Q: The target is an alanyl-tRNA synthetase class IIc N-terminal domain-containing protein from Mesangiospermae.

Target sequence: MKGIEKFKKTAQDVQGKIFRGQDAFILWDTYGFPLDLTQLMAEERGLAVDVEGFNIAMNEARERCHLSTA

Starting nanobody, numbered sequentially along the chain: QVQLQESGGGLVQAGGSLRLSCAASGSTSGINYMGWYRQAPGKQRELVAVIIDGEAIYADSVKGRFTISRDNAKNTVYLQMDSLRPEDTAVYYCNAQLRSERPLQYWGQGTQVTVSS

Backbone model:
């Protein structure tokens, strides 16, 4: 699935007006879809991106990497 | 490794036009995203226009005035800038991203665009 298609499906499935930060992180990490593009396209659809949630997801991914081996 | 080379910047009067080019070389087969950002003095770098998955996406401030296009055979992206305004003055940076297990971003050196009245 291409990043544009992933964004569109995620945006379509949003309940309320908040695009989840974890979903924005998946777009960045898995699809190479940058946060600022997600914000631009979400705003066009009347959605706000949870940037704090994005940062939390980023930090959690780093913590898993630090705990993977010793 | 991807190298990005911008060209086409310069000085132009308000209402004029410029066409920027960005040629990508090196390991370019994995590029899924090419586009343009700009940075004016004292401001944060901002997205101008991108092509991703064959779609062109523009910042609101440039819609209707700027057109992005890509020549896949030359691995080159173009930004046609029409109806230029003094507020378009900035260093314009080419950006490319490779699709991989971790995102890899490449940036050009930047090209100055100056719009005078």
């Amino acid at each position: 699935m291409k990043g544009i298609e992933k964004f569109k499906k995620t945006a379509q499935d949003v309940q309320g007006k908040i695009f989840r930060g974890q979903d924005a992180f998946i777009l960045w990490d898995t699809y190479g879809f940058p946060l600022d593009l997600t914000q631009l396209m979400a705003e066009e659809r009347g959605l706000a991106v949870d940037v704090e949630g994005f940062n939390i997801a980023m930090n959690e991914a780093r913590e898993r990497c630090h705990l993977s081996t010793a | 490794q991807v190298q990005l080379q911008e060209s086409g910047g310069g000085l132009v009067q308000a209402g004029g036009s410029l066409r920027l080019s960005c040629a990508a070389s090196g390991s370019t087969s994995g590029i899924n995203y090419m586009g343009w950002y700009r940075q004016a003095p004292g401001k944060q770098r901002e997205l101008v226009a991108v092509i991703i998955d064959g779609e062109a996406i523009y910042a609101d401030s440039v819609k209707g005035r700027f057109t992005i296009s890509r020549d896949n055979a030359k691995n080159t992206v173009y930004l046609q800038m029409d109806s230029l305004r003094p507020e378009d003055t900035a260093v314009y940076y080419c950006n490319a991203q490779l699709r991989s297990e971790r995102p890899l971003q490449y940036w050009g050196q930047g090209t100055q665009v100056t719009v005078s009245s």

A: Every structure and effect on binding described here comes from computation, and none from experiment.

Q: What does the binder edit P103H do?

A: Pro103, in CDR3, rests against the target's Trp28. The mutant is a better predicted binder and becomes the best design so far. His103 lies against target Trp28 and Asp29 and hydrogen-bonds to the backbone of both, which proline cannot do and which probably explains the gain. Elsewhere, binder Gln97 gains a hydrogen bond to the backbone of target Gly32, and binder Ile57 reaches target Leu40, though binder Ile52 loses its contact with target Ile4.

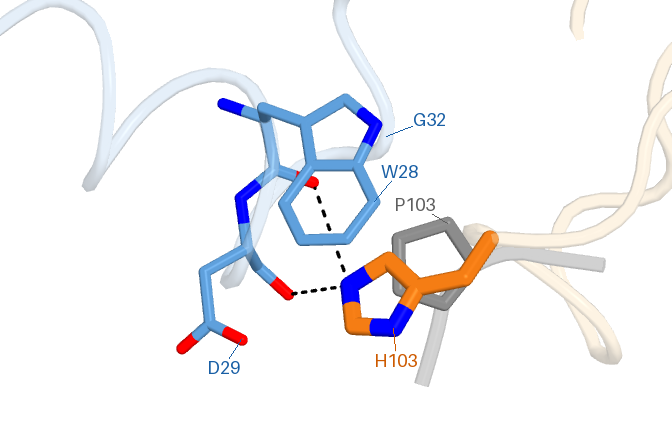
P103H beside target Trp28, Asp29 and Gly32, with the old side chain gray, the new one orange and target residues blue. In every panel, a dashed line is a polar contact in that particular model; the text counts only contacts that most of the models share.

Q: With His103 in place, how does D53P/Y58M fare?

A: In CDR2, Asp53 contacts target Lys2 and Ile4 and hydrogen-bonds to the Ile4 backbone, while Tyr58 only grazes target Leu40 and Glu44. The pair is predicted to destabilize the complex greatly and is dropped. No reliable binding arrangement emerges. Losing the aspartate's hydrogen bond is a plausible cause, but the two edits are not separated.

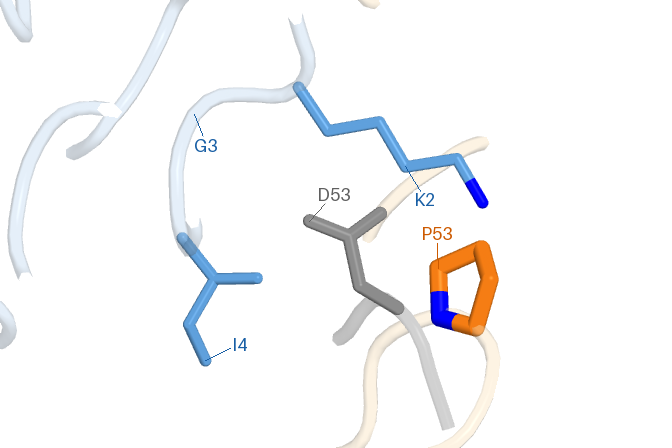
D53P laid onto the earlier design's pose, with target Lys2, Gly3 and Ile4.

Q: What about I52T/Y58F?

A: Ile52, in CDR2, sits against target Phe33, and binder Tyr58 lies at the rim of the interface. This mutant is a poorer predicted binder. Thr52 merely brushes target Ile4, Phe58 stays peripheral, and binder His103 loses its hydrogen bond to target Trp28. A polar threonine may suit this hydrophobic patch badly.

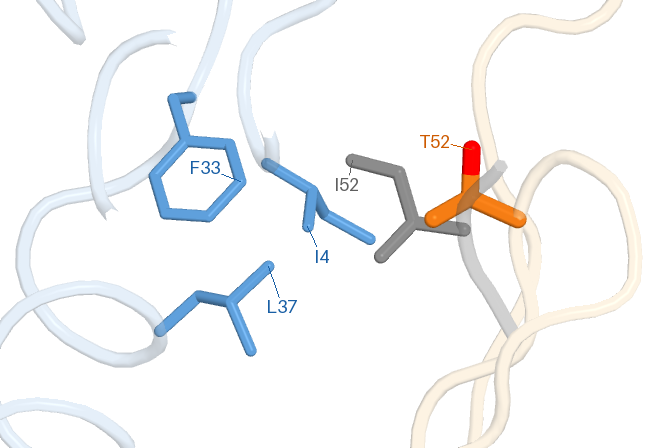
I52T with target Ile4, Phe33 and Leu37.

Q: And I52V/R102I?

A: Ile52 contacts target Phe33. Arg102, in CDR3, lies against target Thr30 and Gly32 and hydrogen-bonds to the Asp29 backbone. Together the edits are predicted to stabilize the complex, so both join P103H in the best design so far. Val52 touches both Ile4 and Phe33 of the target, Ile102 keeps only the Gly32 contact, and binder Asp53 gains a hydrogen bond to the backbone of target Gly3. The smaller, still hydrophobic valine may let CDR2 settle closer, though either edit could be responsible.

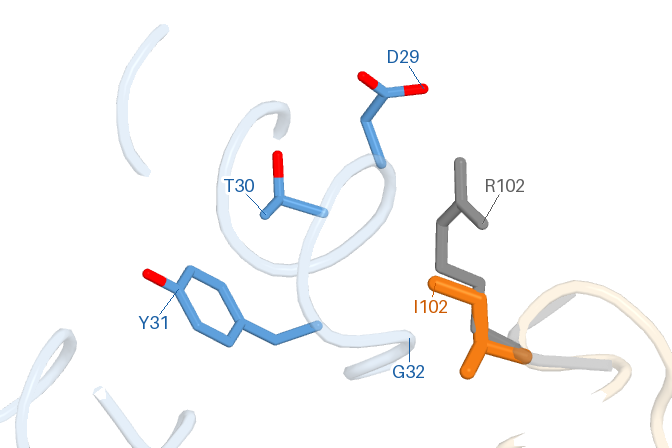
R102I with target Asp29, Thr30, Tyr31 and Gly32.

Q: What happens with I102L/H103Y?

A: Ile102 rests on target Gly32, and His103 hydrogen-bonds to the backbone of target Trp28 and Asp29. The result is a far poorer predicted binder than the best design so far. It cannot be placed on the target with confidence, so there are no contacts to interpret. Perhaps the longer tyrosine cannot reproduce histidine's bonding geometry.

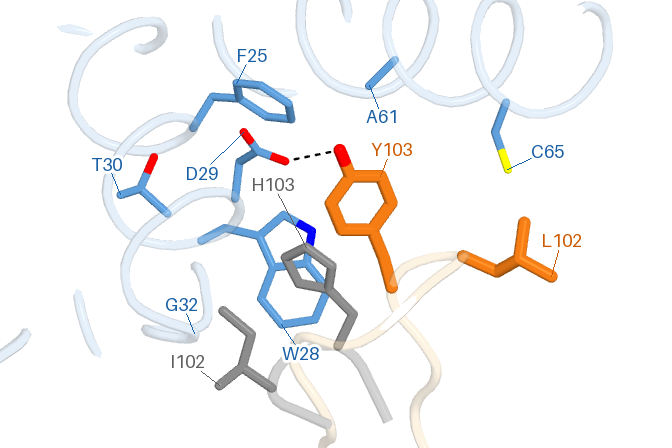
I102L/H103Y with target residues including Trp28, Asp29, Thr30 and Gly32.

Q: What does I102F do by itself?

A: Ile102 has target Gly32 as its one partner. Replacing it is predicted to destabilize the complex severely. Phe102 touches more of the target, spanning Asp29, Thr30 and Gly32, but binder His103 loses its bond to target Trp28, and framework Leu47 parts from target Leu40. The rigid ring seems to gain its contacts by displacing more useful ones.

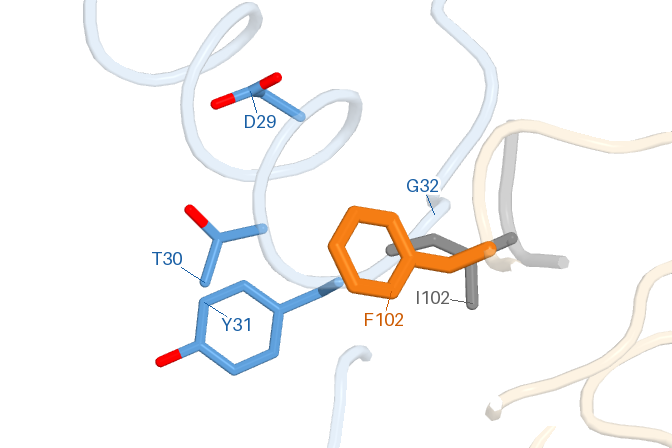
I102F with target Asp29, Thr30, Tyr31 and Gly32.

Q: How does Y33W/Q97T compare?

A: Tyr33, in CDR1, leans on target Pro34. Gln97, in CDR3, touches target Gly32 and hydrogen-bonds to its backbone. Predicted binding is about unchanged, and the edits are not kept. Trp33 still meets Pro34, Thr97 makes no lasting contact, and binder Asn32 loses its bond to the backbone of target Tyr31. The contacts do not explain why these losses cost so little.

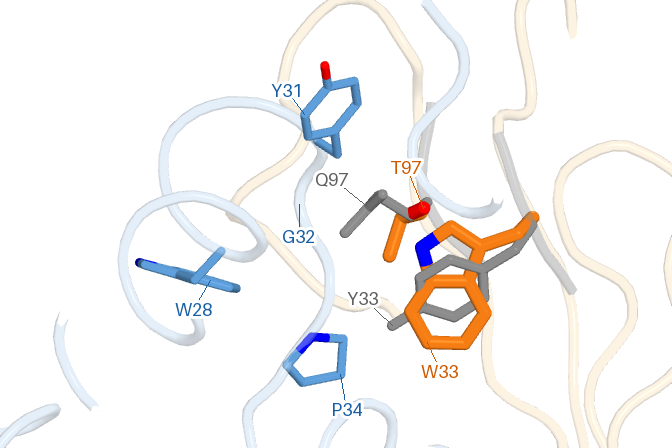
Y33W/Q97T with target Trp28, Tyr31, Gly32 and Pro34.

Q: What about H103R?

A: His103 lies against target Trp28 and Asp29, bonding to the backbone of each. Arginine here makes a poorer predicted binder. It keeps the Trp28 contact and forms a salt bridge with Asp29, but both backbone bonds disappear. A charge pair on a flexible side chain is apparently worth less here than histidine's closely fitted hydrogen bonds.

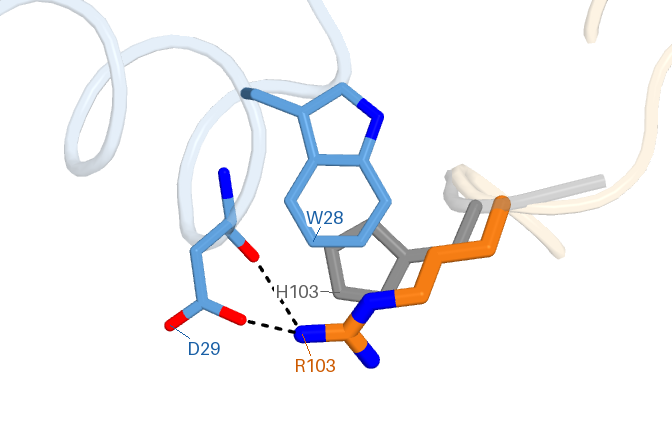
H103R with target Trp28 and Asp29.

Q: And D53N?

A: Asp53 touches target Lys2 and Ile4 and hydrogen-bonds to the backbone of Gly3 and Ile4. This edit alone is predicted to destabilize the complex greatly, leaving no dependable pose. Asparagine has nearly the same shape but no charge, which points to the carboxylate. Target Gly3 and Ile4 begin a helix, where exposed backbone NH groups generally favor a negatively charged partner.

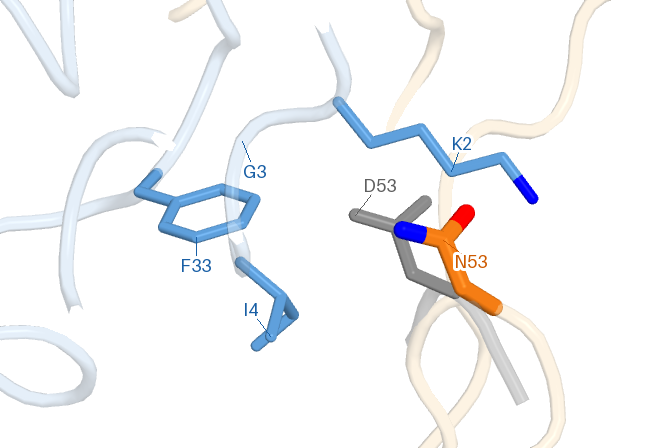
D53N laid onto the earlier design's pose, with target Lys2, Gly3, Ile4 and Phe33.

Q: What comes of Y33F/I57W?

A: Tyr33 contacts target Pro34, and Ile57, in CDR2, nestles among target Leu37, Leu40 and Met41. The mutant is a much poorer predicted binder, and its position on the target is uncertain. Tryptophan may be too bulky for that helical surface, although the loss of the Tyr33 hydroxyl is not examined separately.

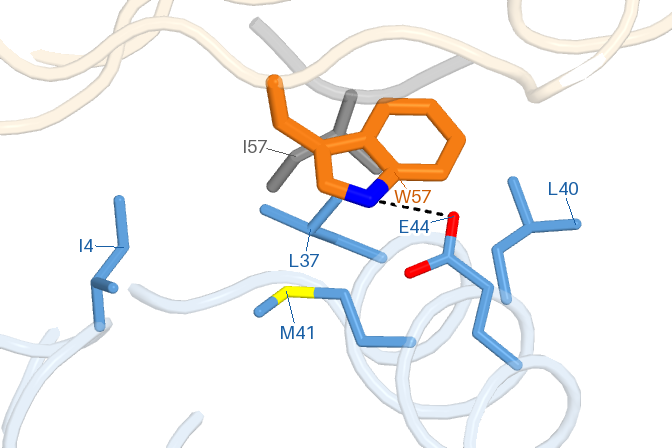
I57W with target Ile4, Leu37, Leu40, Met41 and Glu44.

Q: How does N32D/Y58F fare?

A: Asn32, in CDR1, hydrogen-bonds to the backbone of target Tyr31, while Tyr58 skims target Leu40 and Glu44. These edits are predicted to destabilize the complex strongly. Asp32 has no steady partner, and Phe58 remains at the rim. Binder Val52 also loses target Phe33, and binder Gln97 no longer lies against target Gly32. Asparagine's amide can donate a hydrogen bond to a backbone carbonyl and aspartate cannot, which may underlie the loss.

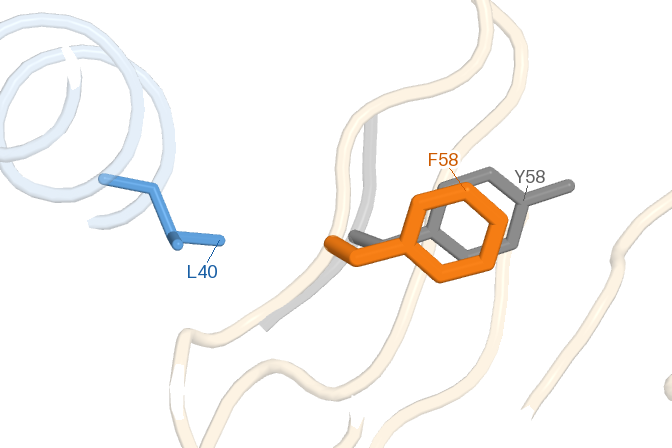
Y58F with target Leu40.

Q: What does Y33K/Y58N do?

A: Tyr33 rests on target Pro34, and Tyr58 has only faint contact with target Leu40 and Glu44. This is a far poorer predicted binder. The nanobody adopts a different pose, with Lys33 bonding to the backbone of target Val49 and Asn58 just reaching target Ile18. The shift suggests that the original fit is no longer favored, without showing which edit is the cause.

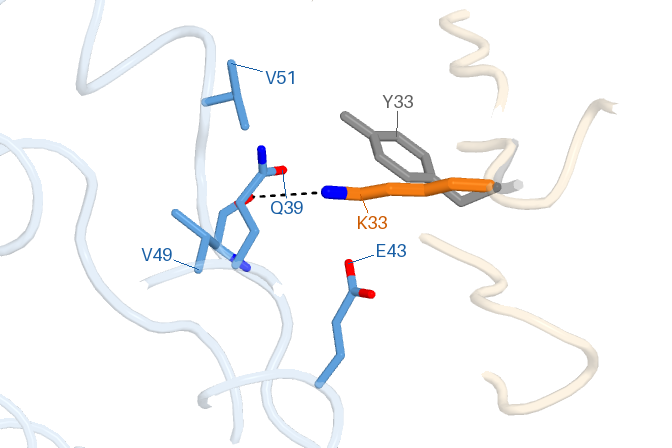
Y33K with the old binder laid onto the new pose, beside target Gln39, Glu43, Val49 and Val51.

Q: And Y33W/Q97F?

A: Tyr33 meets target Pro34, and Gln97 both touches and hydrogen-bonds to target Gly32. The combination is predicted to destabilize the complex. Trp33 keeps Pro34 and bonds to the Gly32 backbone, while Phe97 lies against Gly32. However, binder Ile102 loses that glycine, His103 its bond to target Trp28, and Leu47 its contact with target Leu40. Since Trp33 is tolerated alongside Thr97, crowding by Phe97 is the likelier problem.

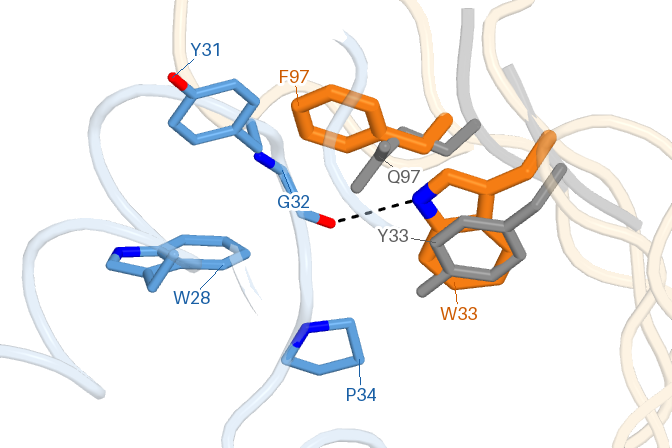
Y33W/Q97F with target Trp28, Tyr31, Gly32 and Pro34.

Q: What happens with I102P/H103P?

A: Ile102 contacts target Gly32, and His103 holds the backbone of target Trp28 and Asp29. Two prolines give a much poorer predicted binder. Pro102 makes no consistent contact, and Pro103 only rests on Trp28. Binder Leu47 and Ile57 both lose target Leu40, and binder Asp60 comes near the like-charged target Glu44. The prolines remove hydrogen bonds and probably also constrain CDR3 unfavorably.

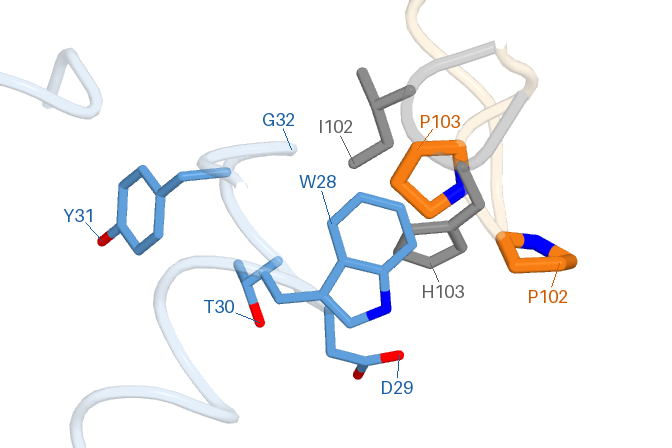
I102P/H103P with target Trp28, Asp29, Thr30, Tyr31 and Gly32.

Q: How about N32E/Y58L?

A: Asn32 bonds to the backbone of target Tyr31, and Tyr58 sits at the edge near target Leu40 and Glu44. The mutant is predicted to destabilize the complex greatly. Glu32 finds no stable partner, and Leu58 stays marginal. In CDR2, Val52 loses target Phe33, and Asp53 loses both bonds to the target backbone. As with N32D, an acid replaces a hydrogen-bond donor, a likely cause, though again a second edit accompanies it.

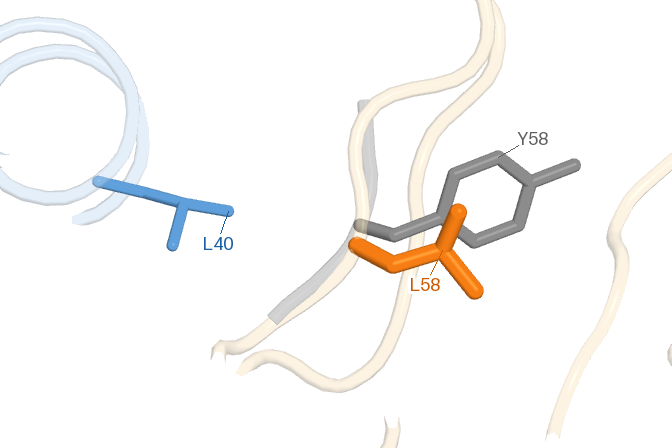
Y58L with target Leu40.

Q: What does D53S/I57M do?

A: Asp53 engages the target from Lys2 to Ile4, and Ile57 covers target Leu37, Leu40 and Met41. A far poorer predicted binder results. Ser53 hardly reaches Lys2 and Ile4 and makes neither backbone bond, while Met57 retains only Met41. Both sites lose contacts, so the short, neutral serine and the unbranched methionine may each contribute.

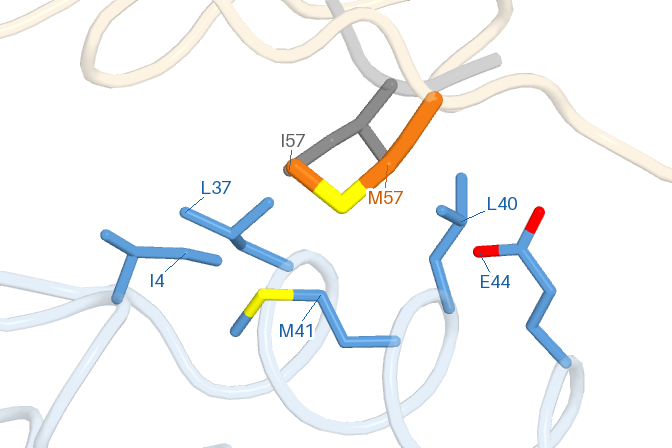
I57M with target Ile4, Leu37, Leu40, Met41 and Glu44.

Q: And Y58R on its own?

A: Tyr58 lightly brushes target Leu40 and Glu44. The mutant is about as good a predicted binder as the best design so far and is not carried forward. Arg58 is just as peripheral and forms no salt bridge with Glu44. This tolerance suggests that the earlier losses involving position 58 owe more to the accompanying edits.

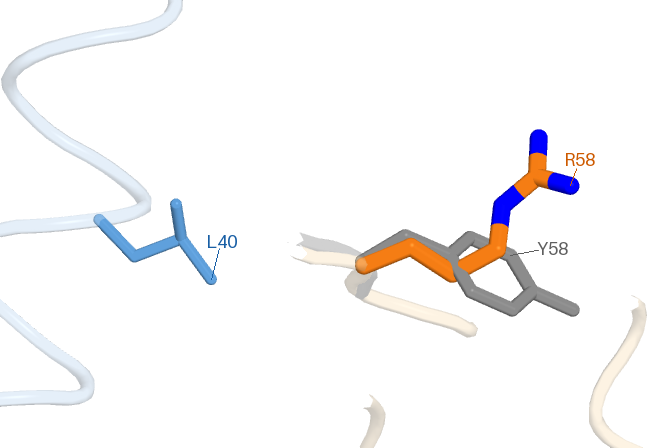
Y58R with target Leu40.

Q: What comes of D53I/I57P?

A: Asp53 bonds to the backbone of target Gly3 and Ile4, and Ile57 sits among target Leu37, Leu40 and Met41. The pair is predicted to destabilize the complex severely. Pro57 keeps all three contacts, but Ile53 touches only target Met1, and binder Val52 loses target Phe33. A hydrophobic side chain cannot accept the backbone's hydrogen bonds, so position 53 is the likelier source of the loss.

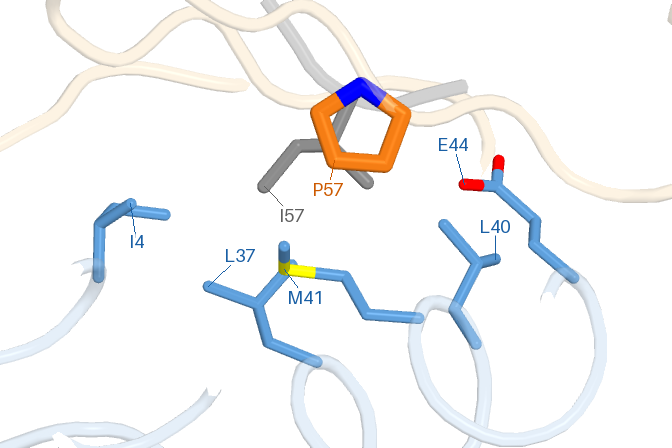
I57P with target Ile4, Leu37, Leu40, Met41 and Glu44.

Q: How does Y33L/D53E fare?

A: Tyr33 leans on target Pro34. Asp53 touches target Lys2 and Ile4 and bonds to the backbone of Gly3 and Ile4. This mutant is a better predicted binder and becomes the best design so far. Glu53 preserves the charge and both hydrogen bonds and now lies against Gly3 as well, while Leu33 only grazes target Pro34 and Leu37. The longer acid may fit the start of the helix more closely, but neither edit is isolated.

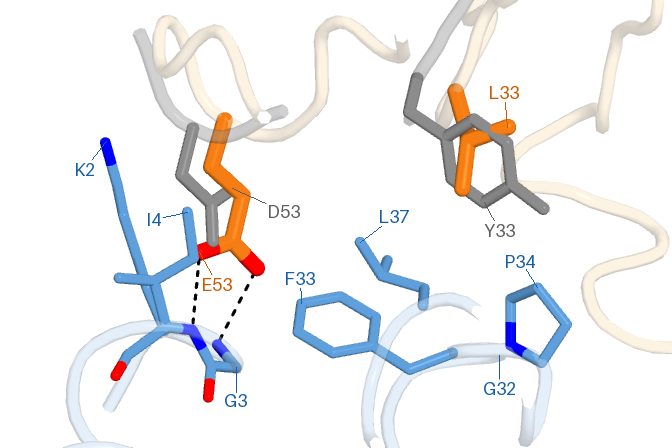
Y33L/D53E with target Lys2, Gly3, Ile4, Pro34 and Leu37 among the residues drawn.

Q: Which design is best overall?

A: The one carrying Y33L/I52V/D53E/R102I/P103H. It is a far better predicted binder than the starting nanobody, and its interface is modelled with confidence.

Final sequence: QVQLQESGGGLVQAGGSLRLSCAASGSTSGINLMGWYRQAPGKQRELVAVIVEGEAIYADSVKGRFTISRDNAKNTVYLQMDSLRPEDTAVYYCNAQLRSEIHLQYWGQGTQVTVSS

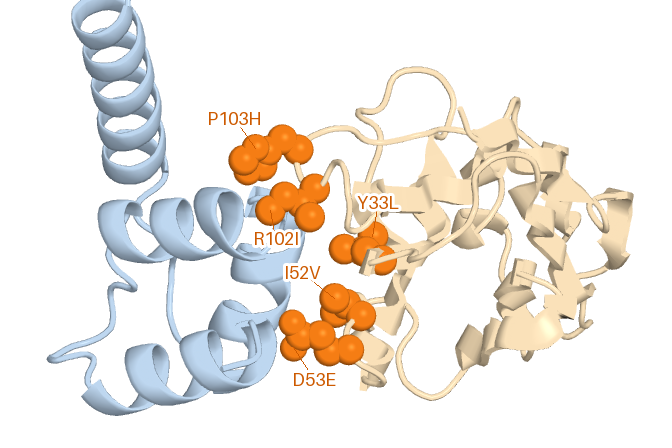
The whole final complex, with the target pale blue, the binder pale orange and the side chains that differ from the start as orange spheres.

Q: What does this target want from a binder?

A: The predictions favor side chains that hydrogen-bond to its exposed backbone. The clearest cases are an acid at binder position 53, facing target Gly3 and Ile4, and histidine at 103, facing target Trp28 and Asp29. Binder Asn32 and Gln97 add bonds to target Tyr31 and Gly32, although one mutant loses both at little predicted cost.

They also favor compact, branched hydrophobic residues: Val52 against target Ile4 and Phe33, Ile57 against target Leu37, Leu40 and Met41, and Ile102 against target Tyr31 and Gly32. The framework contributes through positions that are never varied, with Tyr37 bonding to target Asp36, Leu47 lying along the same target helix, and Lys63 forming a salt bridge with target Glu44. Binder position 33 need not be aromatic, and 58 appears to matter little.

The predictions argue against removing the charge at 53, or placing phenylalanine at 102 or arginine at 103. Less certainly, because the edits come in pairs, they disfavor acids at 32, threonine at 52, bulky rings at 57 or 97, and prolines at 102 and 103 together. Extra contact appears worthwhile when it leaves the backbone hydrogen bonds from 53 and 103 intact.